# Substitutions in a minibinder against an Acholeplasmataceae leucine-rich repeat protein

The target is a leucine-rich repeat domain-containing protein from Acholeplasmataceae.

Target sequence: MGLKYKATKDGITITGYDGKIIDLVIPDAIDGIPVVAIDDHAFKYCYSLKSIKFPNSITKIGNYAFFFCLDLEEIKLPMNLKSVGDYAFMNVSKVEYIVIPKSVEDVGVYSFAFHSIYGIMKKIFLERKRVPKGWKSWHFDNVFVYLKDRWEYDENGIPVVKWMNEEEAYSFLEENKRL

Starting minibinder sequence: SVMERTAKAFIQILKKLKEDDDKENKEELEELEERLKEIISSGGDIDEEALIKAMNKKLKAQKKIFIKKMEKRLQ

Structure prediction before any mutation:
Amino acid sequence: MGLKYKATKDGITITGYDGKIIDLVIPDAIDGIPVVAIDDHAFKYCYSLKSIKFPNSITKIGNYAFFFCLDLEEIKLPMNLKSVGDYAFMNVSKVEYIVIPKSVEDVGVYSFAFHSIYGIMKKIFLERKRVPKGWKSWHFDNVFVYLKDRWEYDENGIPVVKWMNEEEAYSFLEENKRL
Amino acid sequence: SVMERTAKAFIQILKKLKEDDDKENKEELEELEERLKEIISSGGDIDEEALIKAMNKKLKAQKKIFIKKMEKRLQ
């Protein structure tokens, strides 16, 4: 058995996994039908999950989809993602940063509320220059949000914070009091 | 069980938060920890929303402290 899914009018929605899963690669299509969404609760409390690879056909991640995936080490969100539900990545405690693609229009309450047990501030990198209006209470206050001008991808595609002089650092800190 | 593992993970997070807070916040975190222990022993469900709110309150305090430290270093 294994990957659970349902067919909808819009495509395949992943609903979960039967059995233990550590490293999951979600296919881009099942029976020729594109995989377009991760359902609400699909991997809620999936403690064994260490890695997941999303196909670029996914546009929606549901409420609680990866809630308390405590062993998940890294998240690379699909480039065409449009919406992320309430609590979707809450307490993915091993993840140190998430990049939010510019395609994302809607986020839910505490969608990106992840934290470090070990006292390091988490990082959220936006591919946008501003937080979209309507995004409210979408993260815990243990994160710094880096708007697009404050970071860049390195040669391996890893986000890196740009050097900041003293004035830029004050501006960044003032900005983050409001984010 | 899943609920037991979840409660234990929350307890570890609360213990870390107690290490980083002053003594005044310690009692509040201890009450949350005891509530989680009762859930484990009784076999009940975790009130996820209440725990989320309590955690964010403490994490907000940590962010304020960190920002003040960074601002002081820039002076």

All structures and binding outcomes described here are computed predictions, not measurements.

## N56I

The N56I mutant is predicted to bind the target less well than the current lead, which is the starting design. The substitution replaces a polar amide on binder helix 3 with a branched hydrocarbon. Neither design can be placed reliably on the target, so contacts cannot explain the difference. N56 stays.

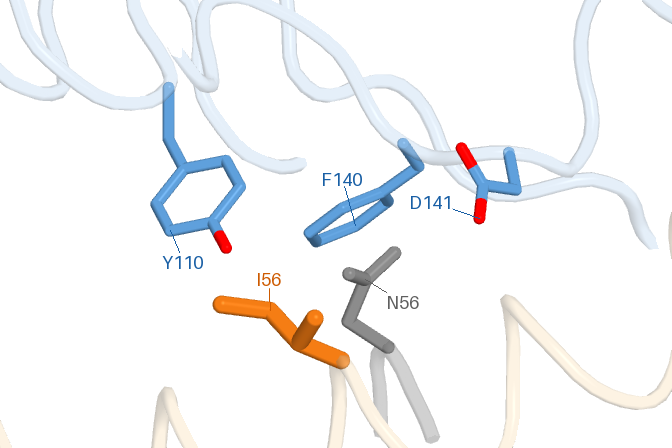
Binder substitution N56I, with the old side chain in gray, the new one in orange and target Y110, F140 and D141 in blue. In every panel, a dashed line is a polar contact in that particular model; the description keeps to bonds found in a majority of the models.

## M55Q

When M55Q is introduced, the modelled complex is tighter. The binder now adopts a defined pose, with Q55 on helix 3 hydrogen bonding to target N91. Glutamine is about as long as methionine but ends in an amide, and pairing it with the target's amide plausibly helps position the helix. This mutant becomes the current lead.

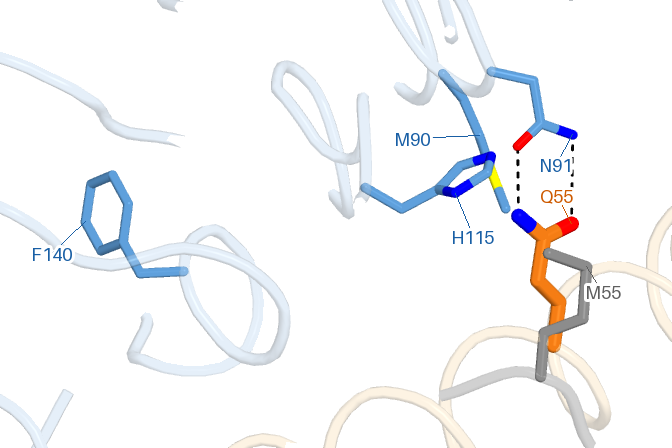
Binder substitution M55Q with target M90, N91, H115 and F140.

## F10K, Q62N and F66L

Relative to the current lead, F10K, Q62N and F66L together make the predicted interaction weaker. In the lead, binder F10 on helix 1 rests against target F68. On helix 3, binder Q62 grazes target I117, and binder F66 lies against target M121 and F144. The mutant has no reliable pose. Removing aromatic rings from hydrophobic contacts is a plausible cause, but no single substitution can be blamed. None is kept.

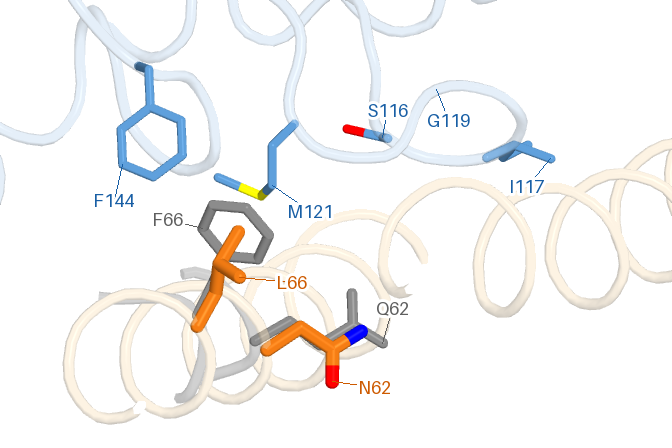
Binder substitutions F66L and Q62N with target S116, I117, G119, M121 and F144.

## K58L

For K58L, the predicted result is improved binding. Neither lysine nor leucine at this helix 3 position makes a persistent target contact, but helix 1 changes its footing. Binder V2 moves from target Y45 to Y47 and F68, and binder M3 takes up Y45. Binder R5 and T6 leave target Y47 and Y45, respectively. The benefit is presumably indirect, perhaps through packing within the binder. K58L is carried forward.

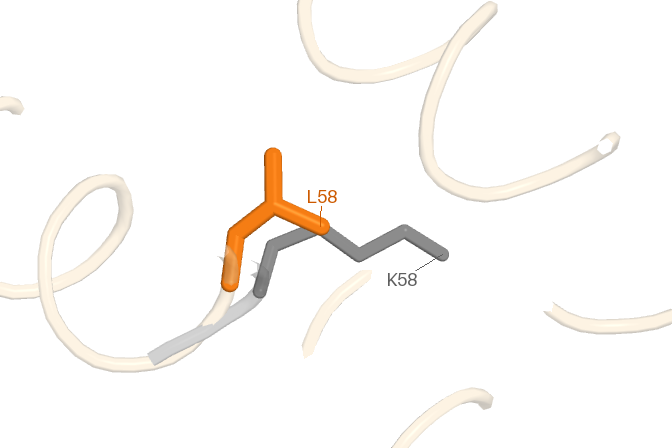
Binder substitution K58L, with no target residue near enough to be drawn.

## T6L

For the T6L mutant, predicted binding stays about the same. Binder T6 on helix 1 contacts target F68, and the longer leucine reaches target H115 as well. Meanwhile, binder E48 loses its salt bridge to target K44. The extra packing brings no evident net benefit, and T6 is retained.

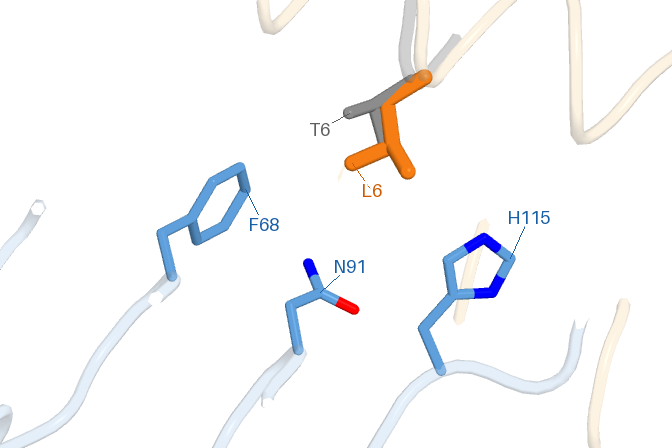
Binder substitution T6L with target F68, N91 and H115.

## V2M, L17V and I67L

With V2M, L17V and I67L, the prediction is much poorer binding. Binder M2 keeps target Y47 but trades F68 for L70. The shorter binder V17 no longer reaches target Y118, and binder K16 and D20 also lose their packing and hydrogen bond, respectively, with that tyrosine. On helix 3, binder L67 keeps target F144, N176 and K177 but loses L173.

New contacts from binder L59 to target H115 and binder E71 to target L173 do not compensate. Release of Y118 may contribute, although the substitutions are not tested separately. The lead is unchanged.

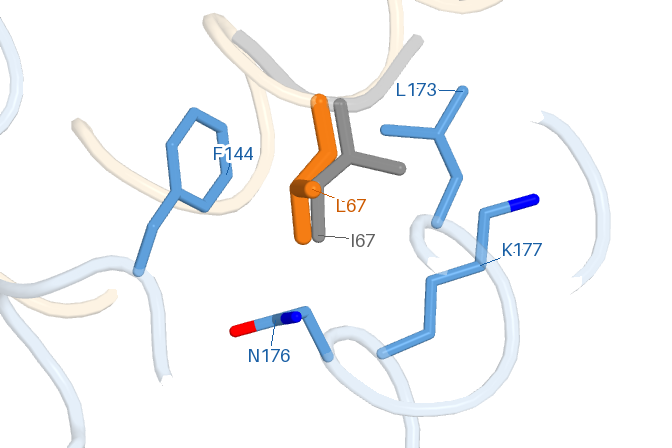
Binder substitution I67L with target F144, L173, N176 and K177.

## L74G

In predicted binding, the L74G mutant falls far short of the current lead. Binder L74, near the end of helix 3, sits against E166, A169 and Y170 on a target helix. With glycine, no dependable pose remains. Glycine removes the side chain and also favors helix fraying, and either effect could undo this anchor. L74 is retained.

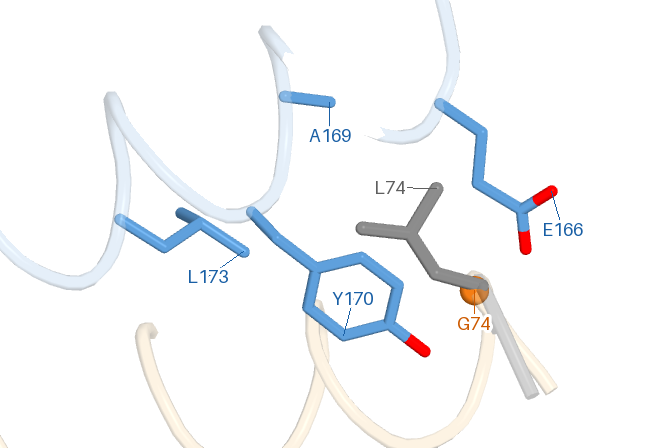
Binder substitution L74G, laid onto the earlier design's pose, with target E166, A169, Y170 and L173.

## E48Y

When E48Y is introduced, the computed complex is weaker. Binder E48 on helix 3 forms a salt bridge with target K44, hydrogen bonds to Y45 and lies against F67. Tyrosine hydrogen bonds to and rests on target Y45, but gives up K44 and F67, while binder M3 loses Y45. The bulky ring may disturb packing in this aromatic patch, so the loss of charge need not be the cause. E48 stays.

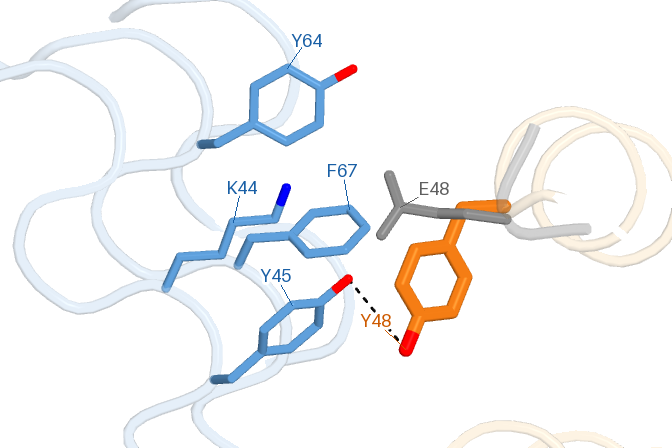
Binder substitution E48Y with target K44, Y45, Y64 and F67.

## L74A

Compared with the current lead, L74A makes the modelled interaction much weaker. Alanine only brushes target E166 and misses A169 and Y170. Binder K16 and D20 also let go of target Y118, and binder K63 stops packing against target V143, although binder L59 gains target H115. Because alanine favors helices, the result shared with glycine points to the missing leucine side chain more than to fraying. The substitution is dropped.

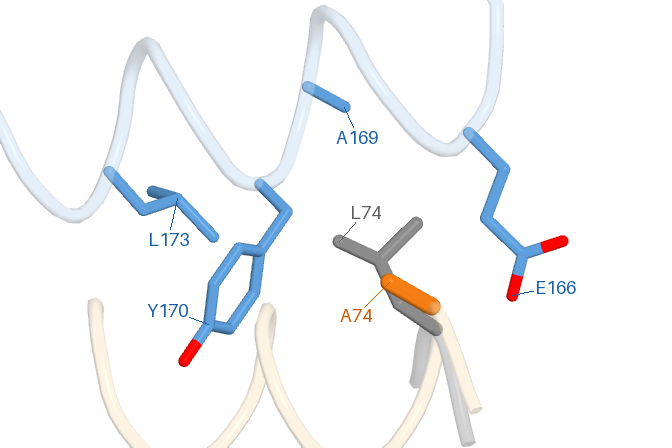
Binder substitution L74A with target E166, A169, Y170 and L173.

## K63H

The predicted consequence of K63H is far poorer binding. Binder K63 on helix 3 runs along target M121, V143, F144 and N176. It hydrogen bonds to the target backbone at F140, V143 and N176, and to the N176 side chain. Histidine merely lies against target M121 and D141. Binder I67 also loses target L173, and binder M70 loses target F144. A short, rigid ring probably cannot replace a flexible chain that delivers an ammonium group to clustered carbonyl oxygens. K63 is retained.

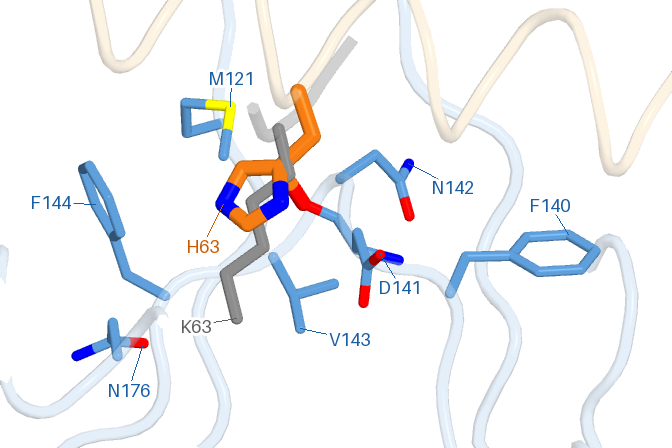
Binder substitution K63H with target M121, F140, D141, V143, F144 and N176.

## L59A

For the L59A mutant, binding is expected to persist essentially unchanged. Binder L59 on helix 3 contacts target N142, and alanine touches both N142 and H115. Binder I13 gains target I117 and binder Q55 gains target H115, whereas binder V2 loses target F68 and binder K16 and D20 lose target Y118. These shifts may offset one another, and bulk at position 59 appears dispensable. The lead is unchanged.

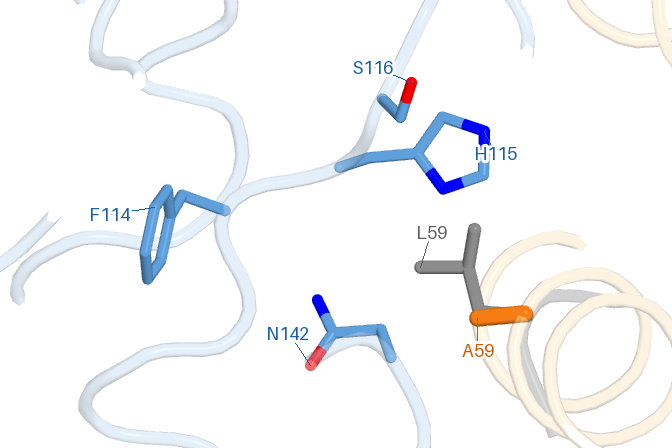
Binder substitution L59A with target F114, H115, S116 and N142.

## N56I, L59G and Q62H

With N56I, L59G and Q62H, all on helix 3, the prediction is better binding. Binder I56 contacts target Y110, as asparagine does. Binder G59 exchanges leucine's packing against target N142 for glancing contact with H115, D141 and N142. Binder H62 settles against target G119 and M121, where glutamine only skims S116, Y118 and M121. Binder I52 loses target Y87.

Less bulk at position 59 may let the histidine ring seat more closely, but the credit cannot be divided. N56I alone is unfavorable in the starting design, so its effect here is uncertain. This mutant becomes the current lead.

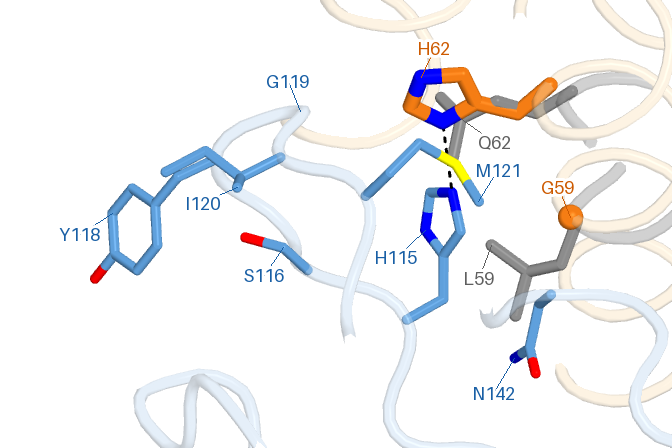
Binder substitutions Q62H and L59G with target H115, S116, Y118, G119, M121 and N142.

## V2I, F66M and M70K

The mutant carrying V2I, F66M and M70K roughly parallels the current lead in predicted binding. Each binder position keeps its target partners: Y47 and F68 for I2, M121 and F144 for M66, and F144 and L173 for K70. Binder E71 gains target L173, while binder K63 loses target F144. These sites seem to accept various sources of nonpolar surface, including the aliphatic stem of lysine. None of the substitutions is kept.

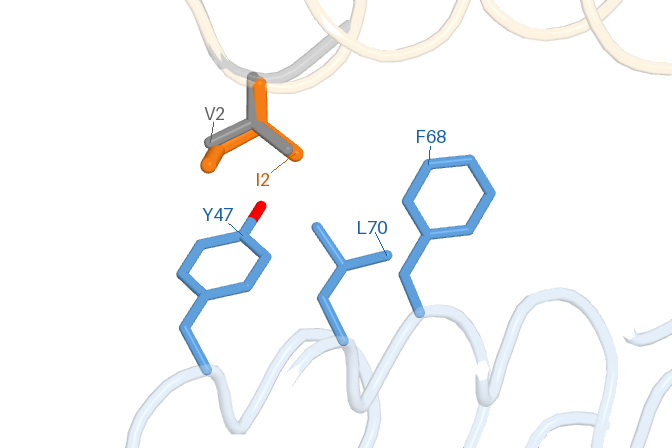
Binder substitution V2I with target Y47, F68 and L70.

## A9D, E48R and I56M

When A9D, E48R and I56M are introduced, the modelled complex is about as tight as before. On helix 1, binder A9 contacts target I117, whereas aspartate just grazes H115. Binder M56 keeps target Y110 and adds A113, and binder I52 also reaches Y110.

Binder R48 preserves the hydrogen bond to target Y45 and the contact with F67, despite placing a positive charge near target K44. The current lead already lacks the K44 salt bridge. Taken with E48Y, this suggests that packing matters more than charge here, although the accompanying substitutions could mask a penalty. The lead is unchanged.

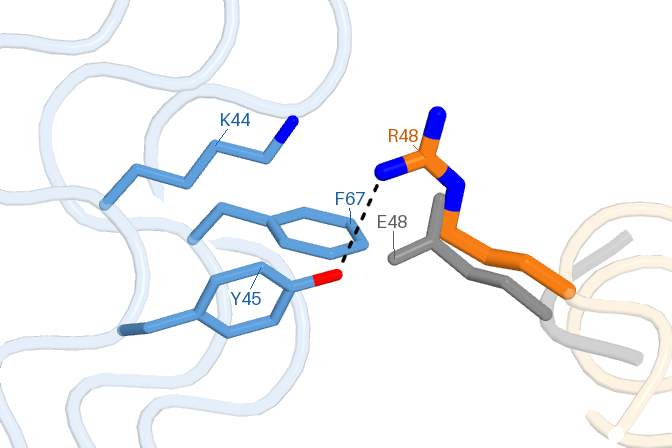
Binder substitution E48R with target K44, Y45 and F67.

## I52V

Relative to the current lead, I52V makes the predicted interaction neither clearly stronger nor weaker. Both side chains at this helix 3 position contact target F67 and M90, so isoleucine's extra carbon appears unnecessary. Binder I13 gains target S116, and binder Q75 gains a backbone hydrogen bond with target Y170, without evident benefit. I52 stays.

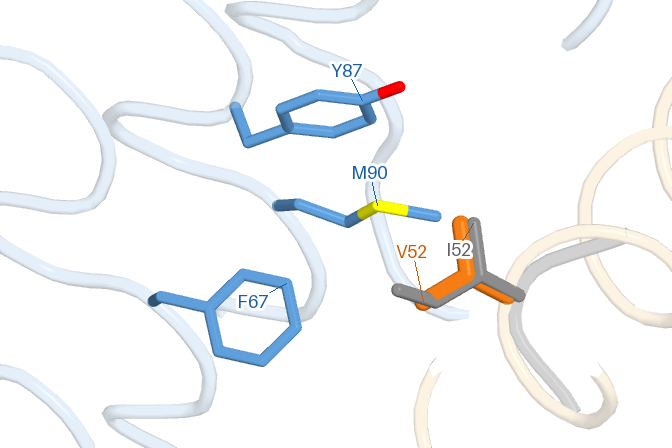
Binder substitution I52V with target F67, Y87 and M90.

## A9S, F10A and I52V

For A9S, F10A and I52V together, the computed result is improved binding. In the lead, binder A9 and F10 both lie against target I117. Afterwards, binder S9 only brushes target H115, and A10 has no lasting target contact. Binder V52 keeps target F67 and M90 and adds Y87, while binder I13 gains target S116.

Because I52V alone is neutral in the same lead, the gain probably requires one or both helix 1 substitutions, possibly acting with valine. Removing the phenyl ring might let the helices settle differently, but the contacts do not fully explain the result. All three substitutions are carried forward.

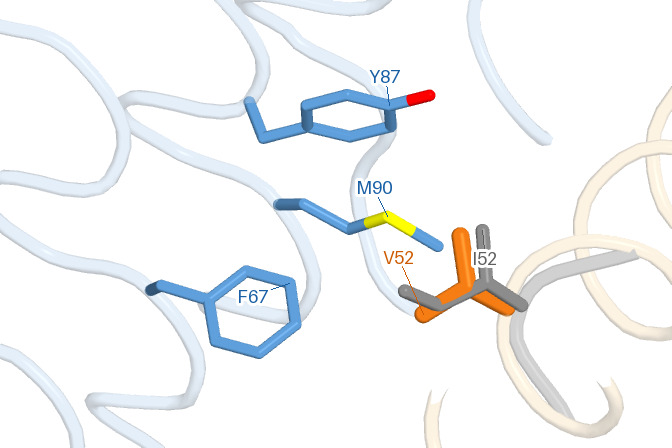
Binder substitution I52V in the triple mutant, with target F67, Y87 and M90.

## Final design

The best design overall carries A9S, F10A, I52V, M55Q, N56I, K58L, L59G and Q62H. It is predicted to bind far better than the starting design, and its interface is modelled with confidence.

Final sequence: SVMERTAKSAIQILKKLKEDDDKENKEELEELEERLKEIISSGGDIDEEALVKAQIKLGKAHKKIFIKKMEKRLQ

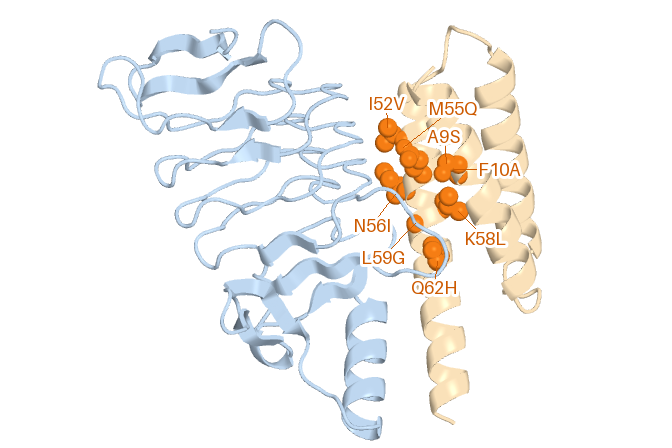
The whole final complex, with the target in pale blue, the binder in pale orange and side chains that differ from the start as orange spheres.

## What the predictions favor

The clearest preferences lie on binder helix 3. The predictions favor lysine at 63, to reach the target backbone at V143 and N176, and a substantial hydrophobic side chain such as leucine at 74, to cover target A169 and Y170. They also favor glutamine at 55 as a hydrogen-bond partner for target N91.

Binder F66, I67 and M70 supply nonpolar surface around target F144, with some latitude at 66 and 70. Binder position 52 accepts valine or isoleucine against target F67 and M90, and position 48 appears to need a side chain that engages both target Y45 and F67. Binder I56, G59 and H62 are favored as a group, and L58 seems to help indirectly.

On helix 1, binder V2, M3 and T6 cover the aromatic patch of target Y45, Y47 and F68, while binder I13, K16, L17 and D20 surround target Y118. Small residues at binder positions 9 and 10 are favored in combination with V52.

The predictions argue against truncating binder L74, placing histidine at 63 or placing tyrosine at 48. They also disfavor the combinations V2M/L17V/I67L and F10K/Q62N/F66L, whose individual effects remain unresolved.